Student: The target is the retrotransposon gag domain-containing protein from Cucujiformia.

Target sequence: MEKLLVDLVQAIKSNKPTPDQVNLPVFHPKTDDAAKWLQQVETIKTEFQWSDVELLVRLGHFLVQGVRGWYDNWSPEVRDWNTFKREFADAFQPRRNLGRLLIEAANYDSCTCNTYNNYVHKKVALLRNLRVTWKENDLVELVVHGIKENYVKTRR

Starting binder: SERERIEGYVDVFLELRAILGSGNSDAVSSYKATFSRYLDSPEAREEFDRLLKRKAAERARRAAERR

Predicted complex (target, then binder):
Amino acid sequence: MEKLLVDLVQAIKSNKPTPDQVNLPVFHPKTDDAAKWLQQVETIKTEFQWSDVELLVRLGHFLVQGVRGWYDNWSPEVRDWNTFKREFADAFQPRRNLGRLLIEAANYDSCTCNTYNNYVHKKVALLRNLRVTWKENDLVELVVHGIKENYVKTRR
Amino acid sequence: SERERIEGYVDVFLELRAILGSGNSDAVSSYKATFSRYLDSPEAREEFDRLLKRKAAERARRAAERR
């Protein structure tokens, strides 16, 4: 904790420290946003005027577990920072998962809602989130099919 | 109960109509055709129609009171 803060302050004071003298933020793929992490690293790169090579040579020290494995096997035609950013984001930025969204929308039914009004609004929202242009009759049928007769009773 | 089930279908019908904005009588008839596949007795369809008329009139009355 205090070591990371001290390293960061020292890097800001130096005109051009080598990347091994500056601790970059570690990327934790389960908890960190890849785009946010890339921006933090880019801010540091820009502040210390590091070349792409200076940064990329040291970057592996701040990638852990499977992310480090990905980086070690990363073989782009052009080894530069812009290519790294694009391909890292493709690999680790959370993606919209259409398959999961489709299953969620299809399985959503009226049993989990306090009222039919709440059911209808959420079901329509889930179906519209698929970014499919629904014919109105098809949308109506999908909503009606999810009505489960054993429950939609207001109760609290 | 059967009445609660039918009321639920009426509520869904009215809310879908509101969300989708369809005022066209052909679209409304198509909605009813879809719902009738889930109301499989003549008694259920009659009760649906009665409750639909009553609740639609209540909503229209409340809308008129808003000025």

Tutor: Every structure and binding outcome here is a computed prediction, with nothing measured experimentally.

Student: The first mutant makes the binder replacements p.Ile19Gln, p.Leu20His and p.Arg37Thr. Originally, Ile19 rests against target His121 and Val124, Leu20 meets target Glu136, and Arg37 forms a salt bridge with target Glu141. What happens?

Tutor: It is predicted to bind more weakly, so the starting design remains the current lead. No reliable binding arrangement emerges, though polar side chains may suit binder positions 19 and 20 less well than hydrophobic ones. As we go on, residues numbered above 100 are always the target's, and the rest are the binder's.

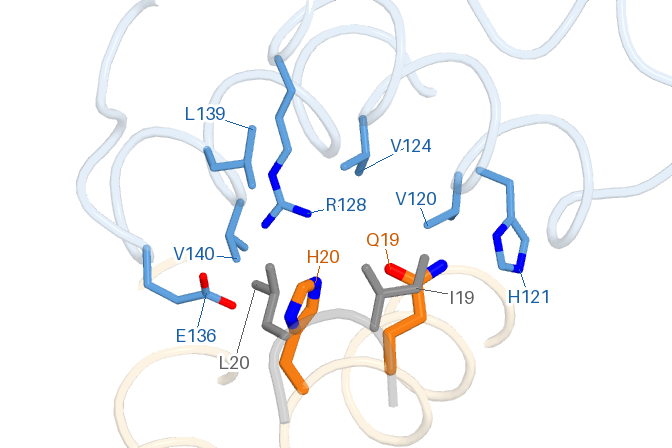
Binder p.Ile19Gln and p.Leu20His near target His121, Val124 and Glu136, with old side chains gray, new ones orange and target residues blue. The close-ups each come from a single predicted structure, whose polar contacts are dashed; the text counts only contacts that most of the models share.

Student: What about p.Asp11Gln, p.Glu15Asn and p.Leu20His? Asp11 grazes Tyr116, Glu15 lies against Asn117 and Val120 while hydrogen bonding to His121, and Leu20 meets Glu136.

Tutor: Predicted binding is reduced, and the new contacts are uncertain. His20 is common to both mutants so far, which makes it a suspect without isolating it.

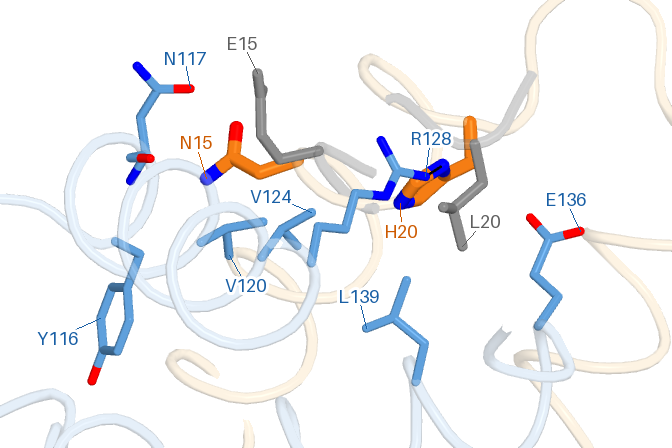
Binder p.Glu15Asn and p.Leu20His near target Asn117, Val120 and Glu136.

Student: Next come p.Tyr9Asp, p.Tyr31Leu and p.Tyr38Phe. Tyr9 touches Ile147, Tyr31 touches Glu136 and Val140, and Tyr38 touches Val144 and His145. They hydrogen bond to Glu149, Glu136 and His145, respectively.

Tutor: This mutant is predicted to bind far more weakly and cannot be placed with confidence. The tyrosine hydroxyls are gone, and Asp9 may put a negative charge uncomfortably near Glu149.

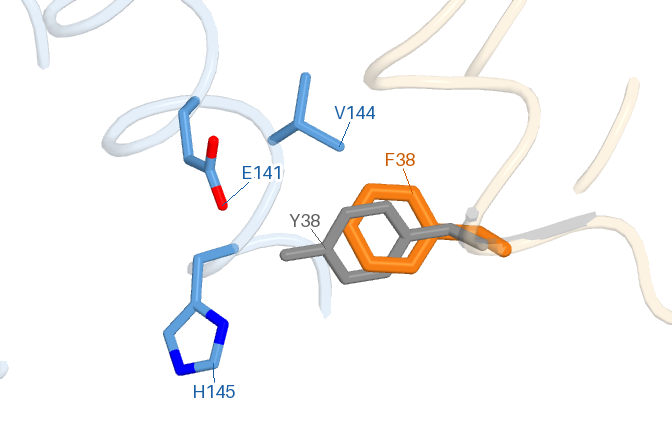
Binder p.Tyr38Phe, overlaid on the earlier design's pose, near target Glu141, Val144 and His145.

Student: Suppose p.Tyr38Phe comes with p.Glu4Gln and p.Asp11Phe? Tyr38 meets Val144 and His145, whereas Glu4 only brushes Lys153, and Asp11 Tyr116.

Tutor: Predicted binding is essentially unchanged. Phe11 settles against Tyr116, Asn117 and Arg155, and Phe38 against Glu141, Val144 and His145, but the hydrogen bonds to His145 and His121 disappear. Gains may offset losses, and the Tyr38 hydroxyl looks dispensable. The current lead stays.

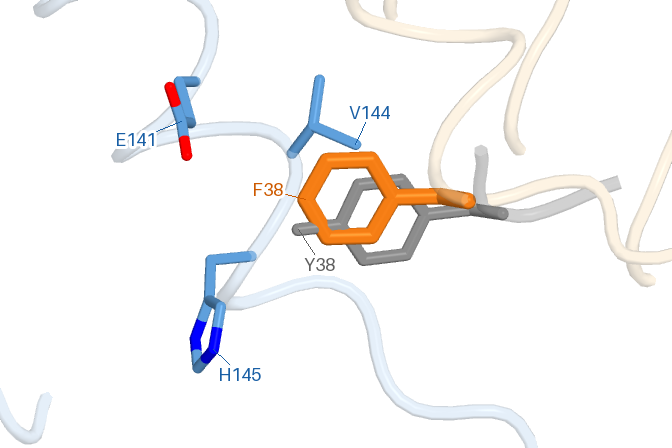
Binder p.Tyr38Phe beside target Glu141, Val144 and His145.

Student: How do p.Glu15Asp, p.Leu16Gly and p.Leu20Phe fare? In the binder's first helix, Glu15 reaches Asn117, Val120 and His121, Leu16 sits among Val120, Val140 and Val143, and Leu20 meets Glu136.

Tutor: Weaker binding is predicted, with no dependable geometry. Glycine plausibly leaves those target valines uncovered and loosens the helix, although its companions could contribute.

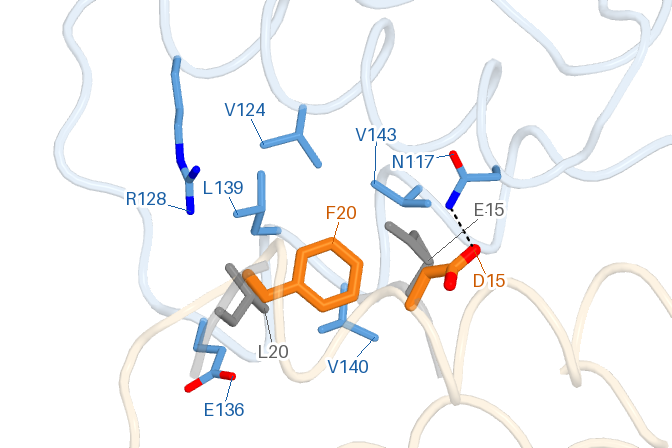
Binder p.Leu20Phe and p.Glu15Asp near target Asn117, Glu136 and Val140.

Student: And p.Glu4Ala, p.Ile19Val and p.Ser22Asn? Ile19 contacts His121 and Val124, Glu4 skims Lys153, and Ser22, in a loop, skims Glu136.

Tutor: Predicted binding stays about level, and none is kept. Val19 holds on to His121 but loses Val124, while Ala4 and Asn22 make no lasting contact. A smaller hydrophobic residue seems tolerable at 19.

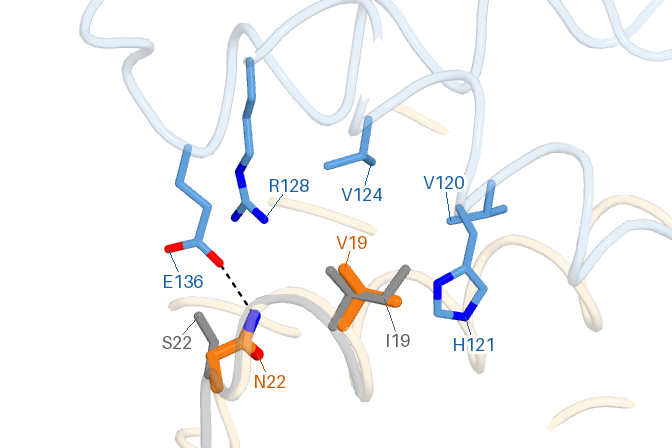
Binder p.Ile19Val and p.Ser22Asn near target His121, Val124 and Glu136.

Student: Now take p.Asp11Val, p.Leu16Ile and p.Tyr38Glu. Asp11 grazes Tyr116, Leu16 covers Val120, Val140 and Val143, and Tyr38 meets Val144 and His145.

Tutor: There is little change in predicted binding, so the current lead stands. Val11 touches Tyr116, Ile16 retains Val140 and Val143, and Glu38 retains Val144. Isoleucine apparently preserves enough of the hydrophobic cover.

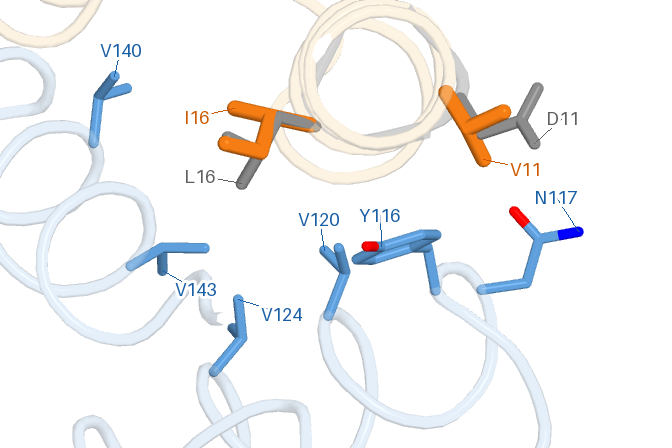
Binder p.Leu16Ile and p.Asp11Val near target Tyr116, Val140 and Val143.

Student: What follows from p.Gly8Ile, p.Tyr31Arg and p.Arg37Gln? Gly8 hardly reaches Tyr116. In the second helix, Tyr31 touches Val140 and hydrogen bonds to Glu136, and Arg37 pairs with Glu141.

Tutor: The mutant is predicted to bind far more tightly and becomes the current lead. Ile8 leans on Tyr116, Arg31 forms a salt bridge with Glu136, and Gln37 gives up the bridge to Glu141. Tyr9 also gains packing against Val144 and Glu149, though some hydrophobic contacts elsewhere lapse. Charge pairing, added nonpolar surface and a helix steadied by losing glycine could all help, but their shares cannot be separated.

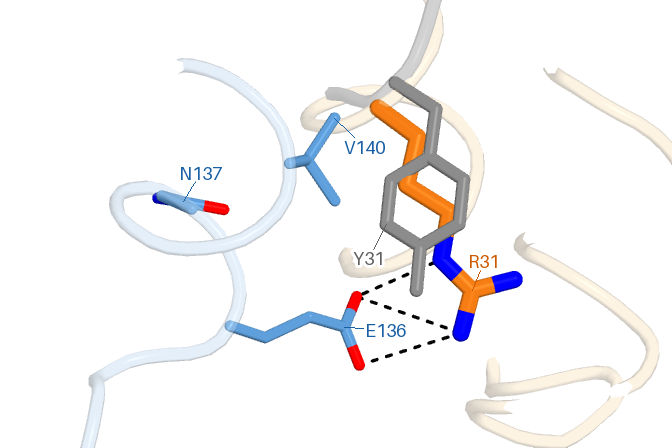
Binder p.Tyr31Arg beside target Glu136, Asn137 and Val140.

Student: On that background, consider p.Glu4Ala, p.Ser22Asn and p.Lys55Glu. Glu4 now brushes Tyr151, while Ser22 and the third helix's Lys55 have no consistent target partner.

Tutor: Predicted binding is reduced. None of the new side chains engages the target, yet Tyr9 loses Val144 and Glu149, including its hydrogen bond. The effect may be indirect, as contacts at the replaced positions do not explain it.

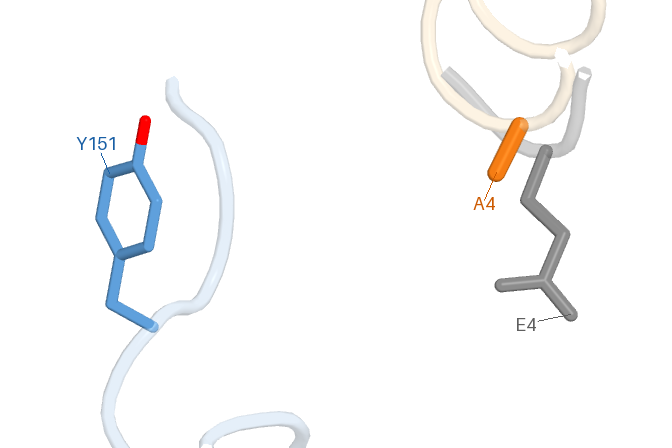
Binder p.Glu4Ala near target Tyr151.

Student: Then p.Arg5Lys, p.Glu15Ser and p.Thr34Ile? Arg5 has a salt bridge with Glu149, Glu15 touches Val120 and hydrogen bonds to Asn117 and His121, and Thr34 lies against Val140 and Glu141.

Tutor: Predicted binding is improved, making this the current lead. Lys5 touches Glu149 without the bridge, Ser15 keeps Val120 and the Asn117 hydrogen bond, and Ile34 adds Asn137, which loses its hydrogen bond to Ser30. Val12 regains Tyr116, and Leu16 regains Val140. Closer hydrophobic packing may outweigh the lost polar contacts, though no single replacement can be credited.

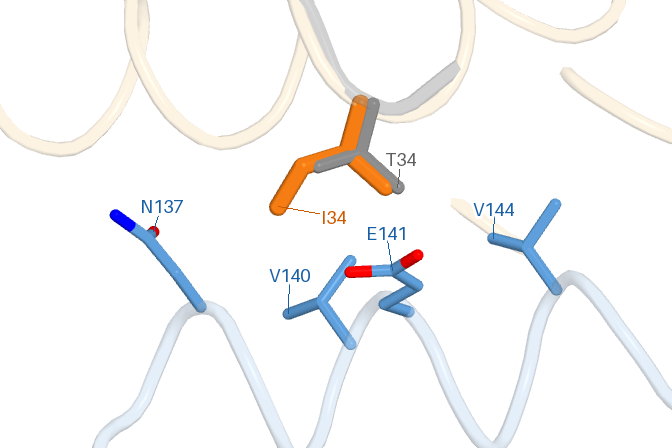
Binder p.Thr34Ile among target Asn137, Val140, Glu141 and Val144.

Student: What of p.Tyr9His, p.Val12Phe and p.Ile19Trp? Tyr9 contacts Ile147 and Glu149, Val12 sits among Tyr116, Val120 and Ile147, and Ile19 meets Val120, His121 and Val124.

Tutor: Predicted binding falls sharply, and no trustworthy complex emerges. Large rings may overcrowd positions 12 and 19, while histidine may not reach as tyrosine does.

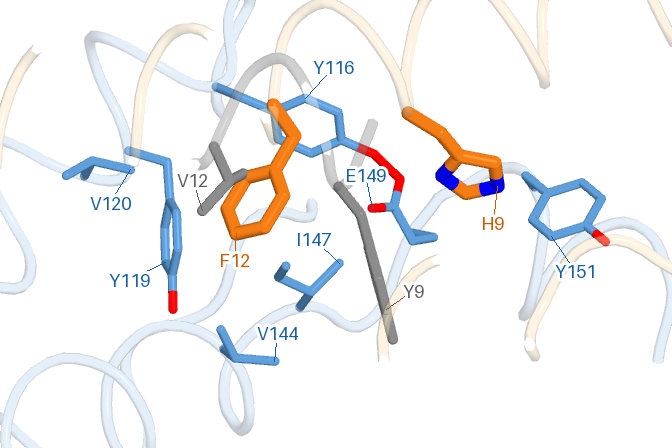
Binder p.Val12Phe and p.Tyr9His near target Tyr116, Val120, Ile147 and Glu149.

Student: Another mutant has p.Leu16Asn, p.Arg31Asn and p.Gln37Asn. Leu16 covers the target's valine cluster, Arg31 pairs with Glu136, and Gln37 just grazes Glu141.

Tutor: It is predicted to bind much more weakly, with its placement unresolved. Asparagine is short, polar and neutral, so it probably replaces neither leucine's hydrophobic surface nor arginine's charge.

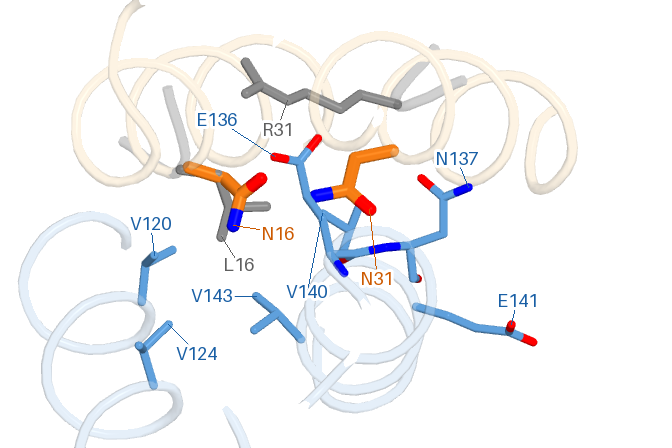
Binder p.Arg31Asn and p.Leu16Asn, overlaid on the earlier design's pose, near target Val120, Glu136, Val140 and Val143.

Student: How about p.Tyr9Arg, p.Asp11Met and p.Arg31Gln? Tyr9 meets Ile147 and Glu149, Asp11 brushes Arg156, and Arg31 bridges to Glu136.

Tutor: Predicted binding is greatly reduced, and the contacts cannot be read reliably. Arg9 might seem a match for Glu149, but any attraction presumably fails to repay losing the tyrosine ring and the charge at 31.

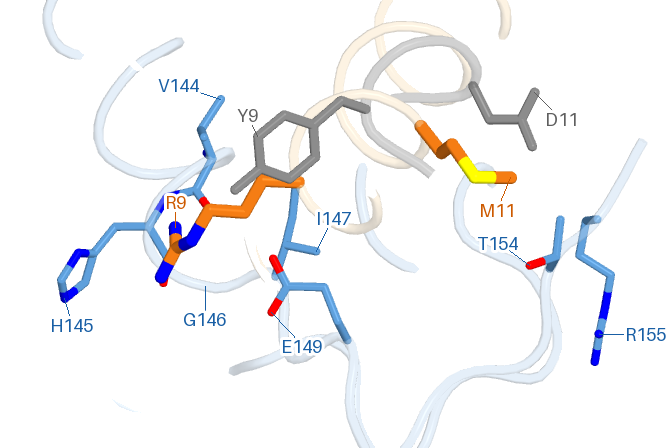
Binder p.Tyr9Arg and p.Asp11Met, overlaid on the earlier design's pose, near target Ile147, Glu149 and Arg155.

Student: Next are p.Val12Met, p.Arg31His and p.Lys55Gln. Val12 touches Tyr116, Val120 and Ile147, Arg31 pairs with Glu136, and Lys55 lies near the similarly charged Arg156.

Tutor: Much weaker binding is predicted. Met12 keeps the same neighbours, and Gln55 has no steady partner. His31 touches Glu136 and Val140 and hydrogen bonds to Asn137, but the salt bridge is gone. That loss may matter, as may methionine's bulk, since Ser15 no longer nestles against Asn117 and Val120.

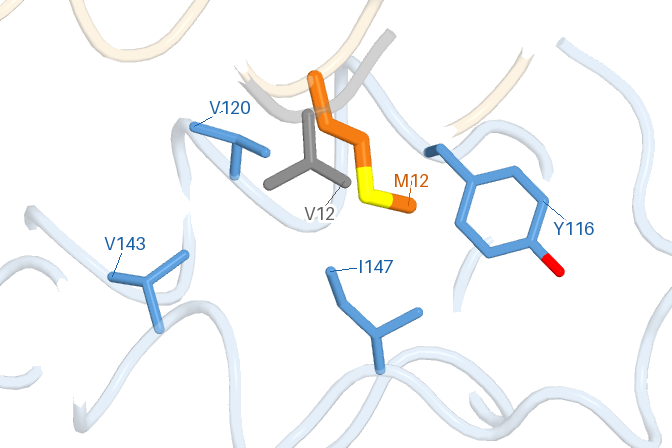
Binder p.Val12Met among target Tyr116, Val120, Val143 and Ile147.

Student: And p.Asp11Ser, p.Ser15Leu and p.Leu20Asn? Asp11 skims Arg156, Ser15 touches Val120 and hydrogen bonds to Asn117, and Leu20 rests against Glu136.

Tutor: This one is predicted to bind far more weakly, without a convincing arrangement. Leucine's side chain cannot supply serine's hydrogen bond. Also, every mutant replacing Leu20 fares worse, suggesting its shape matters, although it never changes alone.

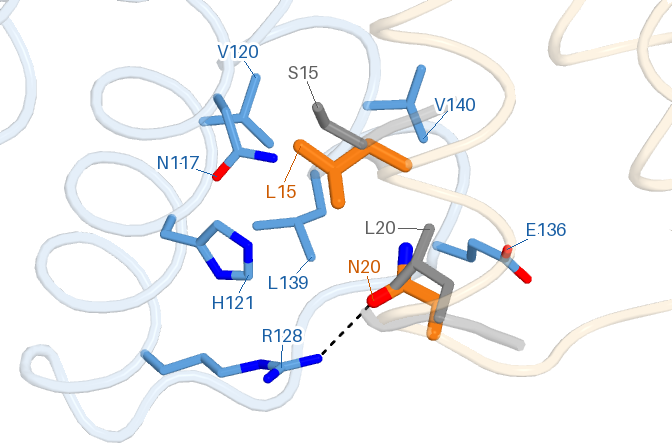
Binder p.Ser15Leu and p.Leu20Asn near target Asn117, Val120 and Glu136.

Student: What do p.Ser15Asp, p.Ile19Val and p.Gln37Arg do? Ser15 meets Asn117 and Val120, Ile19 meets Val120, His121 and Val124, and Gln37 hardly reaches Glu141.

Tutor: They leave predicted binding about the same and are not carried forward. Asp15 preserves the Asn117 hydrogen bond, Val19 keeps His121 and Val124, and Arg37 restores the Glu141 bridge, seemingly to little benefit. Tolerance of Asp15 here points toward Gly16 or Phe20 as the trouble in the earlier Asp15 mutant.

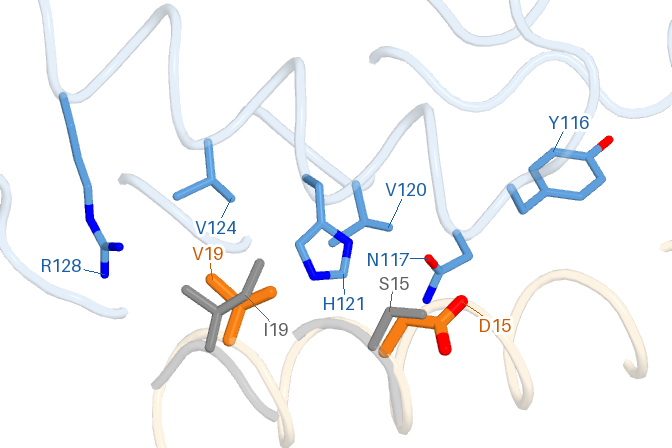
Binder p.Ile19Val and p.Ser15Asp near target Asn117, Val120, His121 and Val124.

Student: Consider p.Ile8Pro, p.Gln37Phe and p.Lys55Leu. Ile8 contacts Tyr116 and Glu149, Gln37 grazes Glu141, and Lys55 sits near Arg156.

Tutor: Predicted binding drops steeply. Pro8 still touches Tyr116, Phe37 meets Glu141, and Leu55 has no stable partner, but the binder shifts, breaking Arg31's bridge to Glu136 and Lys5's contact with Glu149. Proline lacks the backbone hydrogen that helices rely on, so distortion of the first helix is a plausible cause.

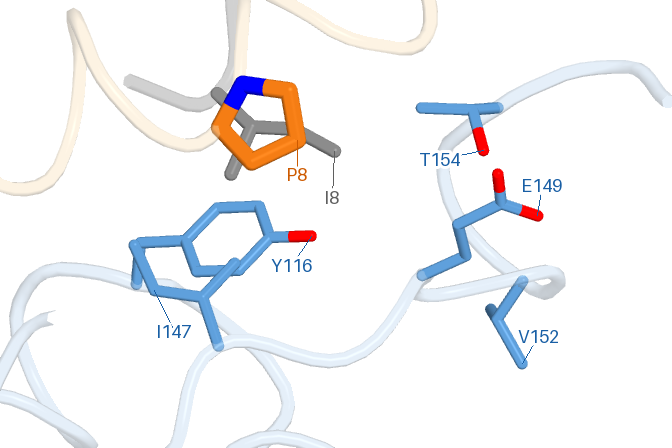
Binder p.Ile8Pro near target Tyr116, Ile147 and Glu149.

Student: What about p.Ala27Arg, p.Ile34Val and p.Lys55Glu? Ala27 scarcely reaches Glu136, Ile34 lies against Asn137, Val140 and Glu141, and Lys55 is close to Arg156.

Tutor: The mutant is predicted to bind more tightly and becomes the current lead. Arg27 joins Arg31 in bridging to Glu136, Val34 trades Asn137 for Val144, and Glu55 makes no steady contact. Extra charge pairing, better hydrophobic fit and relief of repulsion near Arg156 may each contribute, although Glu55 also appears in an earlier mutant with reduced predicted binding.

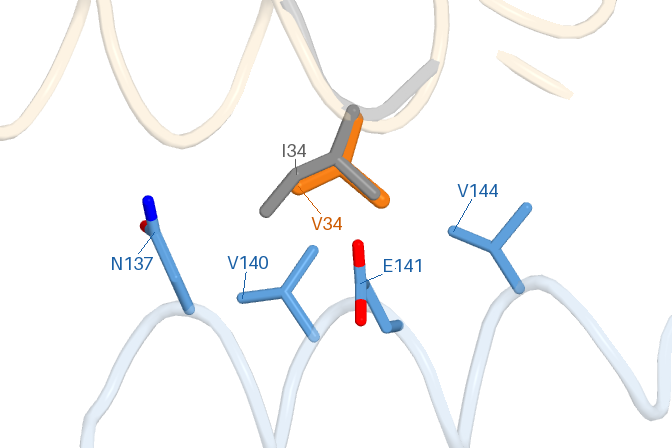
Binder p.Ile34Val among target Asn137, Val140, Glu141 and Val144.

Student: Which design is best overall?

Tutor: That one, which has a confidently modelled interface and is predicted to bind far more tightly than the start. It carries p.Arg5Lys, p.Gly8Ile, p.Glu15Ser, p.Ala27Arg, p.Tyr31Arg, p.Thr34Val, p.Arg37Gln and p.Lys55Glu.

Final binder: SEREKIEIYVDVFLSLRAILGSGNSDRVSSRKAVFSQYLDSPEAREEFDRLLKREAAERARRAAERR

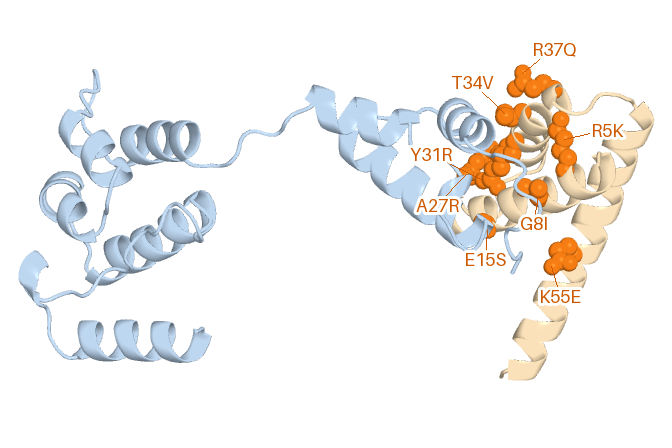
The whole final complex, with the target pale blue, the binder pale orange and side chains that differ from the start as orange spheres.

Student: So what does this target want from a binder?

Tutor: The predictions favor hydrophobic side chains of fitting size along the first helix: Ile8 against target Tyr116, Tyr9 against Ile147, a compact Val12 between those and Val120, leucine or isoleucine at 16 over Val140 and Val143, isoleucine or valine at 19 by His121, and leucine at 20. Position 15 suits a small polar residue that hydrogen bonds to target Asn117.

On the second helix, they favor arginines at 27 and 31 facing target Glu136, and a branched hydrophobic residue at 34 over Val140, with Phe35 and Tyr38 against Val144. Binder positions 11, 37 and 38 appear more forgiving.

They disfavor proline at 8, replacing Tyr9 or Leu20, extra bulk at 12 or 19, leucine at 15, glycine or asparagine at 16, and giving up Arg31. Since the replacements always come in groups, each of these preferences remains an inference.